# A helical minibinder against an Endozoicomonas DUF29 protein

## The starting complex

The target was a DUF29 domain-containing protein, or possibly one domain of it, from an unclassified Endozoicomonas.

Target sequence: MKNLYETDYYRWVEQQKEYLTNRQFDQLDIDNLIGEIDDMSSELDTLESRLTTLLLHLLKYEYQIRVLNPVLPEPYNCRDWKGTIDRTRLAINKLIKRRPHLQSEVKSLFDEAYVDGKVLAIKAMNNYVQPHQQLNEHSFPEICPWTFDQIMEEDWLP

Starting design: MTAKEYLEEFIEKMKEMAEALGIDDGELLFALMLLAKGGYKTKETKILLKKIEKMSPKGQKFLRKKLKEMKDLLKKAKEEREKENN

Backbone model:
């Protein structure tokens, strides 16, 4: 037996709206409502996670080049991090191309991704710097120094 | 809580989200479901997306929190309904 969800989505939505308005909970299609909301939530979480990864690596790269490399006998070339940055930009671009409406949320997701990216960058860098080089919350700006458009520019590095 | 009580809370969260957006809760549900299927170019979804874009970052975070709460309430209602049927 097929329901409207599969055959006429517009009518299915109108039907769910009617059931909620009239408190006809026995008839509400809970399974498919969960699926639709979960898909939207999952896309937003994915975009935030990818922005976090991108910002994390941009922060590590910037700190490595500006602070750590000048005092190293052999500077780190950051090849693996540049690879991650490139792949993460590609993944974000593909997600937004497939789901252009996600751009409406970027303003807040970017802010949250920077907060988390900064925490992770500090933790990652502290795994291998010397004790006198330990990073803390003051090692990176409180507010992201870059815009979404800047970090998404092809080949851009801070 | 019963399945009915979880669904009443779901309606409350949907109304809170609609109020923050300045739209009717029925219009919100319709636009959200269309957007979930990738219908971002409909009249209803364009209106919703413009309103979201104009909100502050804190407002957008509030909307995302409400969406996750709505999802969790539906899942709890489903779980309670399955207990009642089993």
């Amino acid at each position: 037996m097929k329901n409207l969800y599969e055959t006429d989505y517009y009518r299915w939505v109108e039907q769910q709206k009617e059931y909620l308005t009239n408190r006809q909970f026995d008839q509400l299609d809970i399974d498919n409502l969960i699926g639709e909301i979960d898909d939207m939530s999952s896309e937003l979480d994915t975009l935030e996670s990818r922005l976090t990864t991108l910002l994390l690596h941009l922060l590590k790269y910037e700190y490595q080049i500006r602070v750590l490399n000048p005092v190293l006998p052999e500077p780190y070339n950051c090849r693996d991090w540049k690879g991650t940055i490139d792949r993460t930009r590609l993944a974000i671009n593909k997600l937004i191309k497939r789901r252009p409406h996600l751009q409406s949320e970027v303003k807040s997701l970017f802010d949250e991704a920077y907060v988390d990216g900064k925490v992770l960058a500090i933790k990652a860098m502290n795994n291998y710097v010397q004790p006198h080089q330990q990073l803390n919350e003051h090692s990176f700006p409180e507010i992201c120094p870059w815009t979404f458009d800047q970090i998404m520019e092809e080949d851009w590095l801070p | 809580m019963t399945a009915k009580e979880y669904l009443e809370e779901f309606i409350e969260k949907m109304k809170e989200m609609a109020e923050a957006l300045g739209i009717d809760d029925g219009e919100l549900l319709f636009a959200l479901m269309l957007l979930a299927k990738g219908g971002y170019k409909t009249k209803e979804t364009k209106i919703l997306l413009k309103k979201i874009e104009k909100m502050s970052p804190k407002g957008q975070k509030f909307l995302r929190k409400k969406l996750k709460e709505m999802k969790d309430l539906l899942k709890k209602a489903k779980e309670e309904r399955e207990k009642e049927n089993n």

The 86-residue binder lay across a largely helical surface. Its helix 1 covered target Leu20, Arg23 and Phe25, while helix 2 rested against target Tyr9, Val13, Glu36 and Met40. Helix 3 met the region around target His101, and helix 4 ran from target Ser108 past Ile37 to Asp31.

All structures and binding effects described here were computed, not measured. Each trial edited the best design so far, called the parent sequence.

## Helices 2 and 4 and the target's Tyr9 and Ser108 regions

Trial 1 concerned Leu32→Met and Gln60→Leu, which were predicted to help binding. Binder Met32 packed on target Met40, as leucine had. In helix 4, Leu60 gave up glutamine's hydrogen bonds to target Ser104 and Ser108 and lay against Lys107 and Ser108, suggesting that nonpolar contact could serve there. Both edits were carried forward, their contributions unresolved.

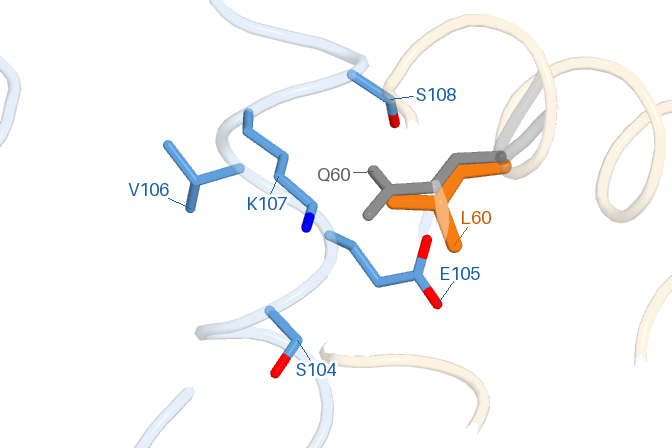
Gln60→Leu beside target Ser104, Lys107 and Ser108, with the old side chain gray, the new one orange and target residues blue. Throughout, dashed lines are the polar contacts of just the one model drawn; the description keeps to bonds found in a majority of the models.

In trial 2, the interaction made by the Glu8→Asp, Lys37→Leu and Lys61→Ser variant lost much of its predicted strength against the parent sequence. No reliable placement emerged. The original side chains had formed salt bridges with target Arg23, Glu36 and Glu112, respectively. Shortening one and neutralizing the others may have removed too much charge pairing.

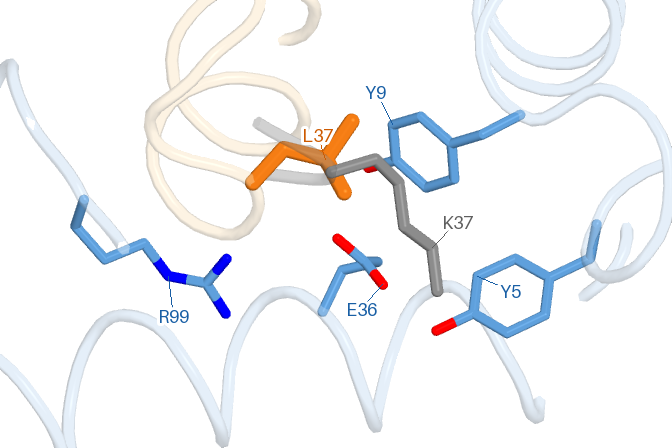
Lys37→Leu with target Tyr5, Tyr9, Glu36 and Arg99.

Upon Met33→Phe, Leu60→Thr and Lys61→Arg in trial 3, the modelled complex formed less readily. Binder Phe33 additionally reached target Leu33 and Met40, and Arg61 kept the salt bridge to target Glu112. Binder Thr60 traded packing on target Lys107 for hydrogen bonds to Glu105 and Ser108, while the binder's hydrogen bonds to target His101 and Lys107 disappeared. These mixed changes did not identify a cause.

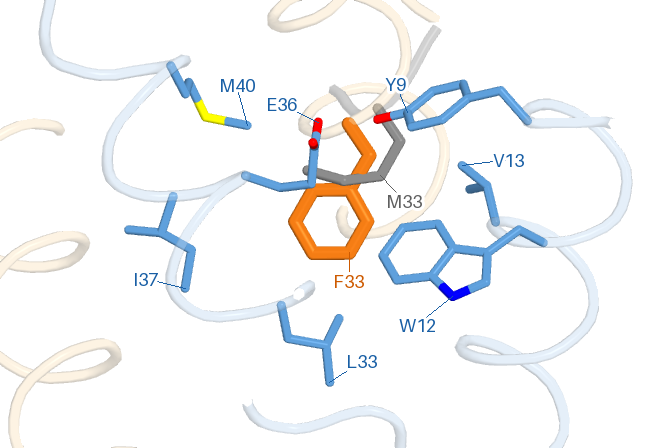
Met33→Phe among target Tyr9, Val13, Leu33, Ile37 and Met40.

Trial 4 paired Leu29→Phe with Met33→Phe, and the prediction was that this helped binding. Binder Leu29 had touched only target Lys17, whereas Phe29 also reached Val13, Gln16, Leu20 and Leu33. Binder Phe33 extended to target Leu33, Ile37 and Met40. The rings probably filled this largely nonpolar surface more completely, although Phe33 had not sufficed in trial 3. Both edits entered the parent sequence.

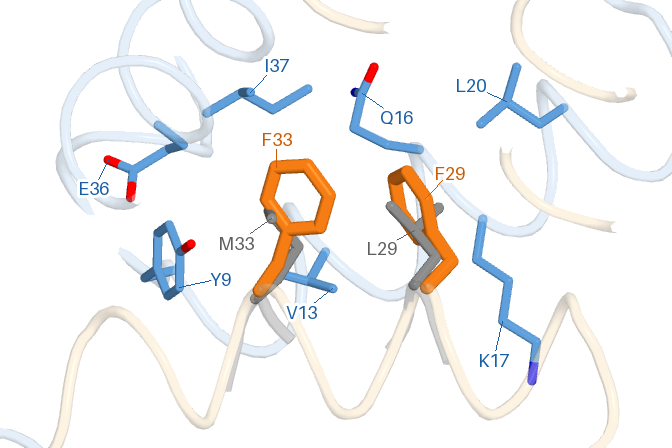
Met33→Phe and Leu29→Phe against target Tyr9, Val13, Lys17, Leu20 and Ile37.

## Peripheral contacts and helical packing

The interaction made by the trial 5 variant, Leu35→Lys, Lys37→Pro and Arg81→His, was predicted to be far weaker than that of the parent sequence. Binder residue 35 left target His101 for a salt bridge with Glu36. Binder Pro37 lost lysine's contacts with target Tyr5, Tyr9 and Glu36, and His81 lost the hydrogen bond to the target's Phe25 backbone. Proline may also have distorted helix 2.

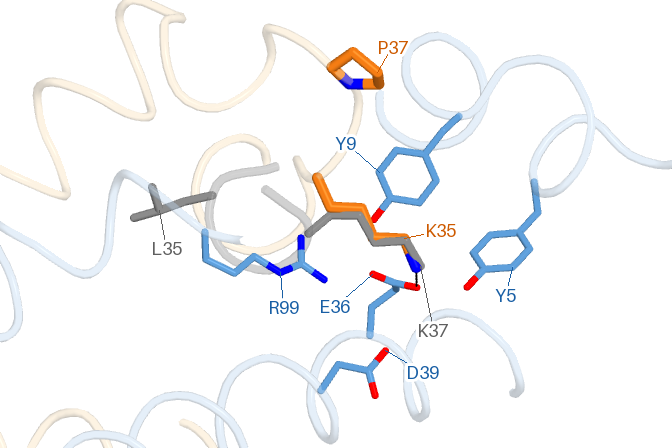
Leu35→Lys and Lys37→Pro near target Tyr9 and Glu36, with the old binder laid onto the new pose.

Upon Leu49→Lys and Lys76→Glu in trial 6, the computed complex formed far less readily. Binder Leu49 had packed on target His101, but lysine only grazed Ser104, and nearby backbone hydrogen bonds to target Lys107 were lost. Binder position 76 had no lasting target contact in either form, so a loosened helix 3 was a plausible but unproven explanation.

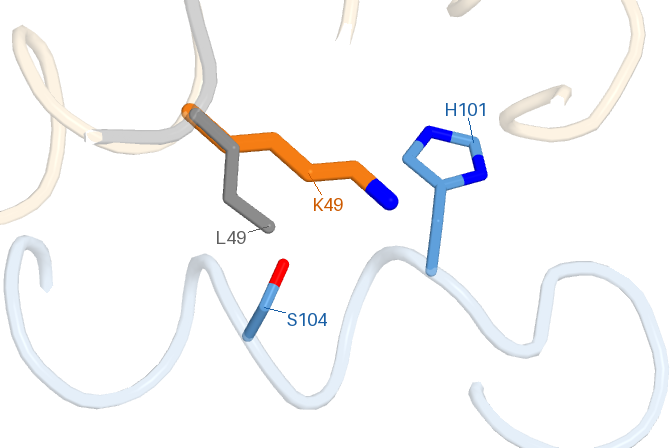
Leu49→Lys near target His101 and Ser104, with the old binder laid onto the new pose.

Trial 7 examined Phe10→Ala and Leu74→Ala, which greatly hurt predicted binding. The variant had no dependable pose. Binder Phe10 had covered target Leu20 and Ile37, and binder Leu74 had covered target Leu33 and Ile34. Alanine was probably too small to fill this hydrophobic region.

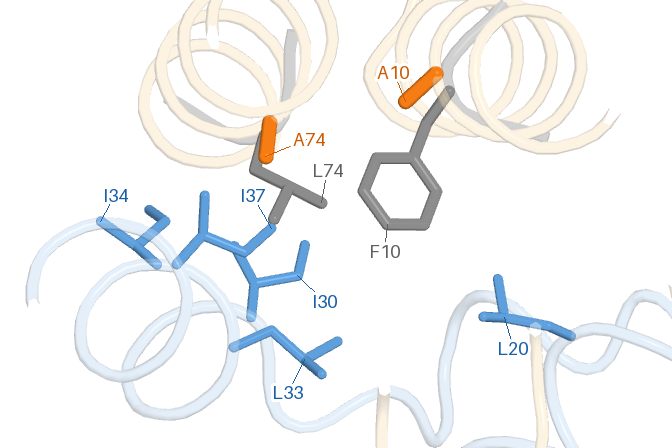
Leu74→Ala and Phe10→Ala near target Leu20, Leu33, Ile34 and Ile37, with the variant laid onto the earlier design's pose.

In trial 8, the interaction of the Gly38→Lys and Lys68→Pro variant fell far below that of the parent sequence in predicted strength. The original residues had only brushed target Arg99 and Ser41, respectively, so direct contacts explained little. Replacing a flexible loop glycine or placing proline in helix 4 may have strained the binder, whose Phe29, Phe30 and Phe33 all lost some packing.

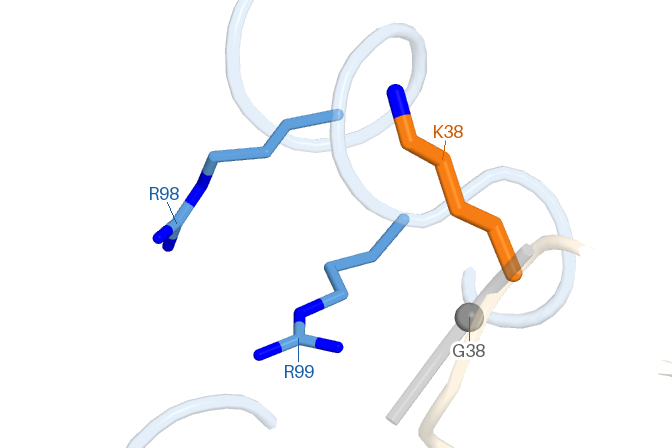
Gly38→Lys beside target Arg98 and Arg99.

## Helix 2 and the neighboring acidic residues

Upon Ala36→Gln, Gly39→Met and Ile52→Lys in trial 9, the modelled complex formed more readily. Binder Gln36 added contact with target Asp39 while retaining those with Met40 and Arg99. Binder Lys52 replaced a glancing contact with a salt bridge to target Glu105, and binder Met39 only skimmed target Tyr9. Longer polar side chains seemed to suit these acidic edges, though no edit was isolated. All three were carried forward.

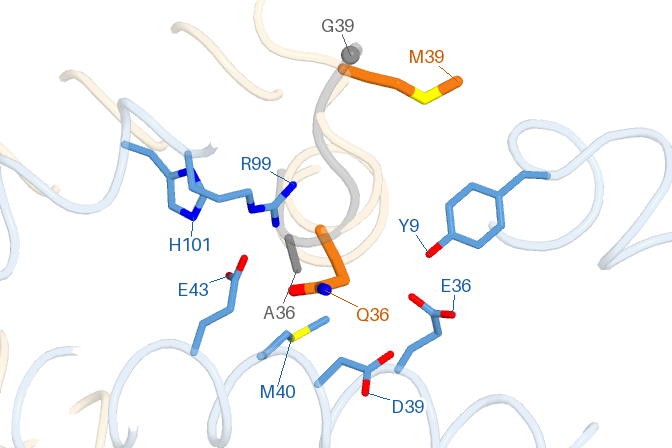
Ala36→Gln and Gly39→Met near target Tyr9, Asp39, Met40 and Arg99.

Trial 10 combined Phe30→Lys and Gln36→Lys, which left predicted binding about unchanged. Binder Lys30 left target Tyr10 and paired with Glu14, but sat near the like-charged Lys17. Binder Lys36 formed salt bridges with target Glu36 and Asp39, while binder Lys37 lost its own to Glu36. Gains and losses may have cancelled, and the parent sequence was kept.

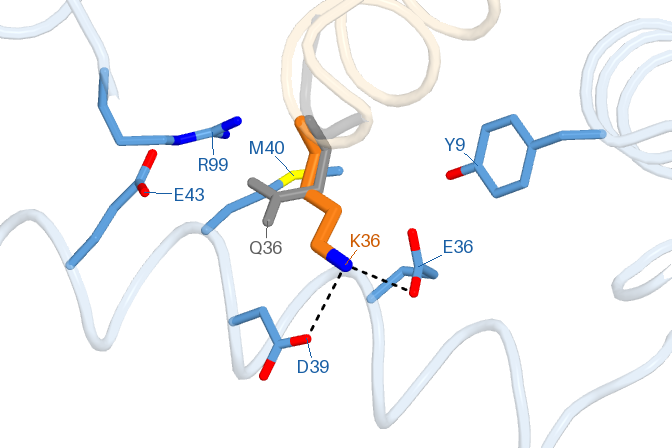
Gln36→Lys near target Glu36, Asp39, Met40 and Glu43.

The interaction made by the Phe30→Met and Lys61→Ile variant in trial 11 roughly kept the predicted strength of the parent sequence. Binder Met30 preserved packing on target Tyr10, Val13 and Glu14 and added Lys17, while binder Ile61 lost the salt bridge to target Glu112. Neither the ring nor that bridge appeared essential. The edits were not adopted.

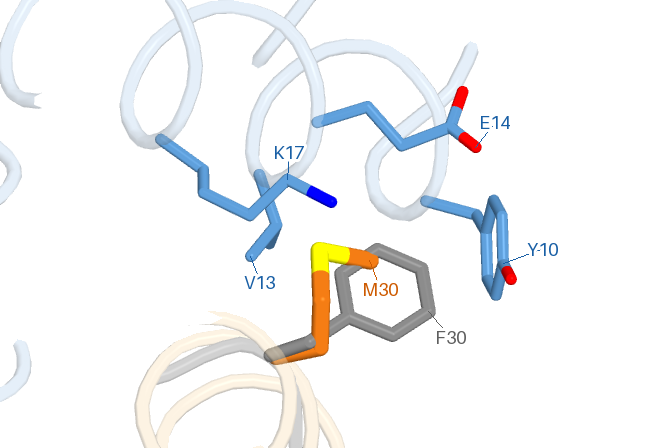
Phe30→Met against target Tyr10, Val13, Glu14 and Lys17.

Upon Phe33→Met and Gln36→Ala in trial 12, the computed complex formed less readily. Both edits restored starting residues. Binder Met33 lacked the ring's packing on target Tyr9, Trp12, Leu33 and Met40, and binder Ala36 lost target Asp39 and the hydrogen bond to Arg99. Reduced coverage at either position could explain the decline.

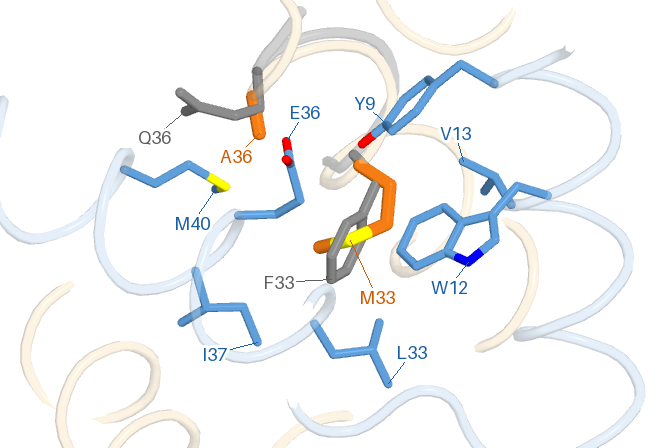
Phe33→Met and Gln36→Ala near target Tyr9, Trp12, Glu36 and Met40.

Trial 13 involved Phe30→Tyr, Phe33→Asp and Lys37→Glu, which were predicted to hurt binding severely. The variant could not be placed with confidence. In the earlier pose, binder Asp33 would bury a charge among nonpolar residues, and binder Glu37 would face target Glu36, lysine's former partner. Either seemed more disruptive than the hydroxyl added at binder position 30.

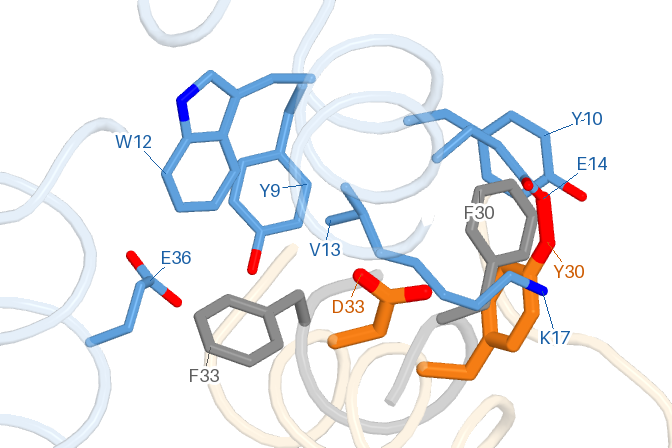
Phe33→Asp and Phe30→Tyr with target Tyr9, Tyr10, Val13 and Glu36.

## Helices 1, 2 and 4 around target Phe25 and Ile37

In trial 14, the interaction made by the Ile11→Leu and Leu67→Ser variant lost predicted strength against the parent sequence. Binder Leu11 kept target Leu20 and Arg23 but missed Phe25. Binder Leu67 had packed on target Ile37, Met40 and Ser41, whereas serine made only faint contacts. Both edits thus thinned the nonpolar packing, a likely cause.

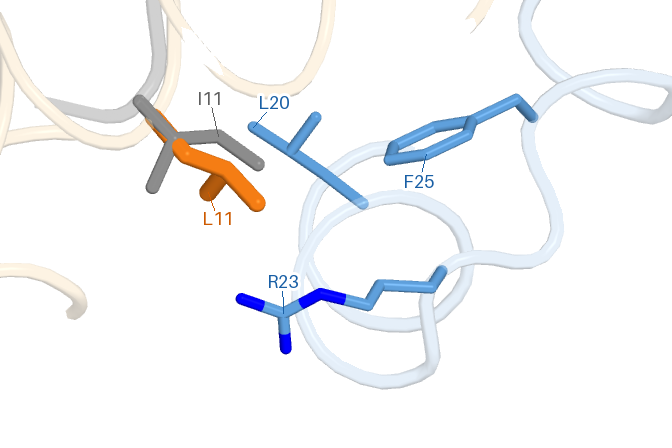
Ile11→Leu beside target Leu20, Arg23 and Phe25.

Upon Lys4→Asp, Phe33→Leu and Arg64→Lys in trial 15, the modelled complex formed far less readily. Binder Asp4 still touched target Phe25, but binder Leu33 lost packing on target Tyr9, Trp12, Leu33 and Ile37. Binder Lys64 abandoned arginine's contacts with target Leu44, Ser108 and Leu109 for salt bridges to Asp45 and Glu48. The new charge pairs apparently could not compensate.

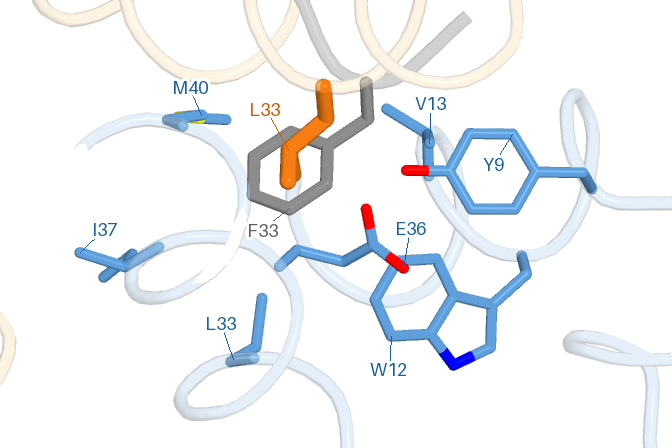
Phe33→Leu among target Tyr9, Trp12, Val13, Ile37 and Met40.

## What the target wants from a binder

The best design came from trial 9 and carried Leu29→Phe, Leu32→Met, Met33→Phe, Ala36→Gln, Gly39→Met, Ile52→Lys and Gln60→Leu. Its interface was modelled confidently, and its predicted binding far exceeded that of the starting design.

Final design: MTAKEYLEEFIEKMKEMAEALGIDDGELFFAMFLLQKGMYKTKETKILLKKKEKMSPKGLKFLRKKLKEMKDLLKKAKEEREKENN

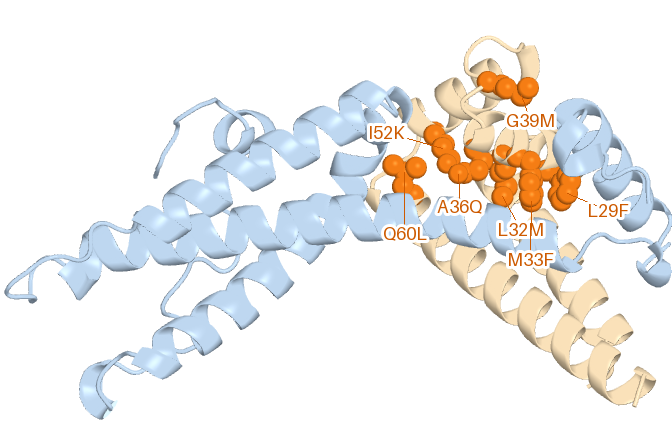
The final complex, with the target pale blue, the binder pale orange and side chains that differ from the start shown as orange spheres.

Because edits always came in groups, the preferences at single positions remained inferences. The predictions favored broad hydrophobic coverage of target Val13, Leu20, Leu33, Ile37 and Met40, supplied by aromatic rings at binder positions 10, 29 and 33 and leucines at 67 and 74. They also favored binder Ile11 on target Phe25, Leu49 on target His101 and Leu60 beside target Lys107.

Around this core, they favored long polar side chains: binder Gln36 by target Asp39, Lys37 by target Glu36, Lys52 by target Glu105 and Arg64 by target Ser108. Binder positions 30 and 61 appeared more tolerant, and extra salt bridges did not reliably help. The predictions argued against prolines in the binding helices, acidic residues facing target Glu36, and small or charged replacements for the side chains covering the hydrophobic core.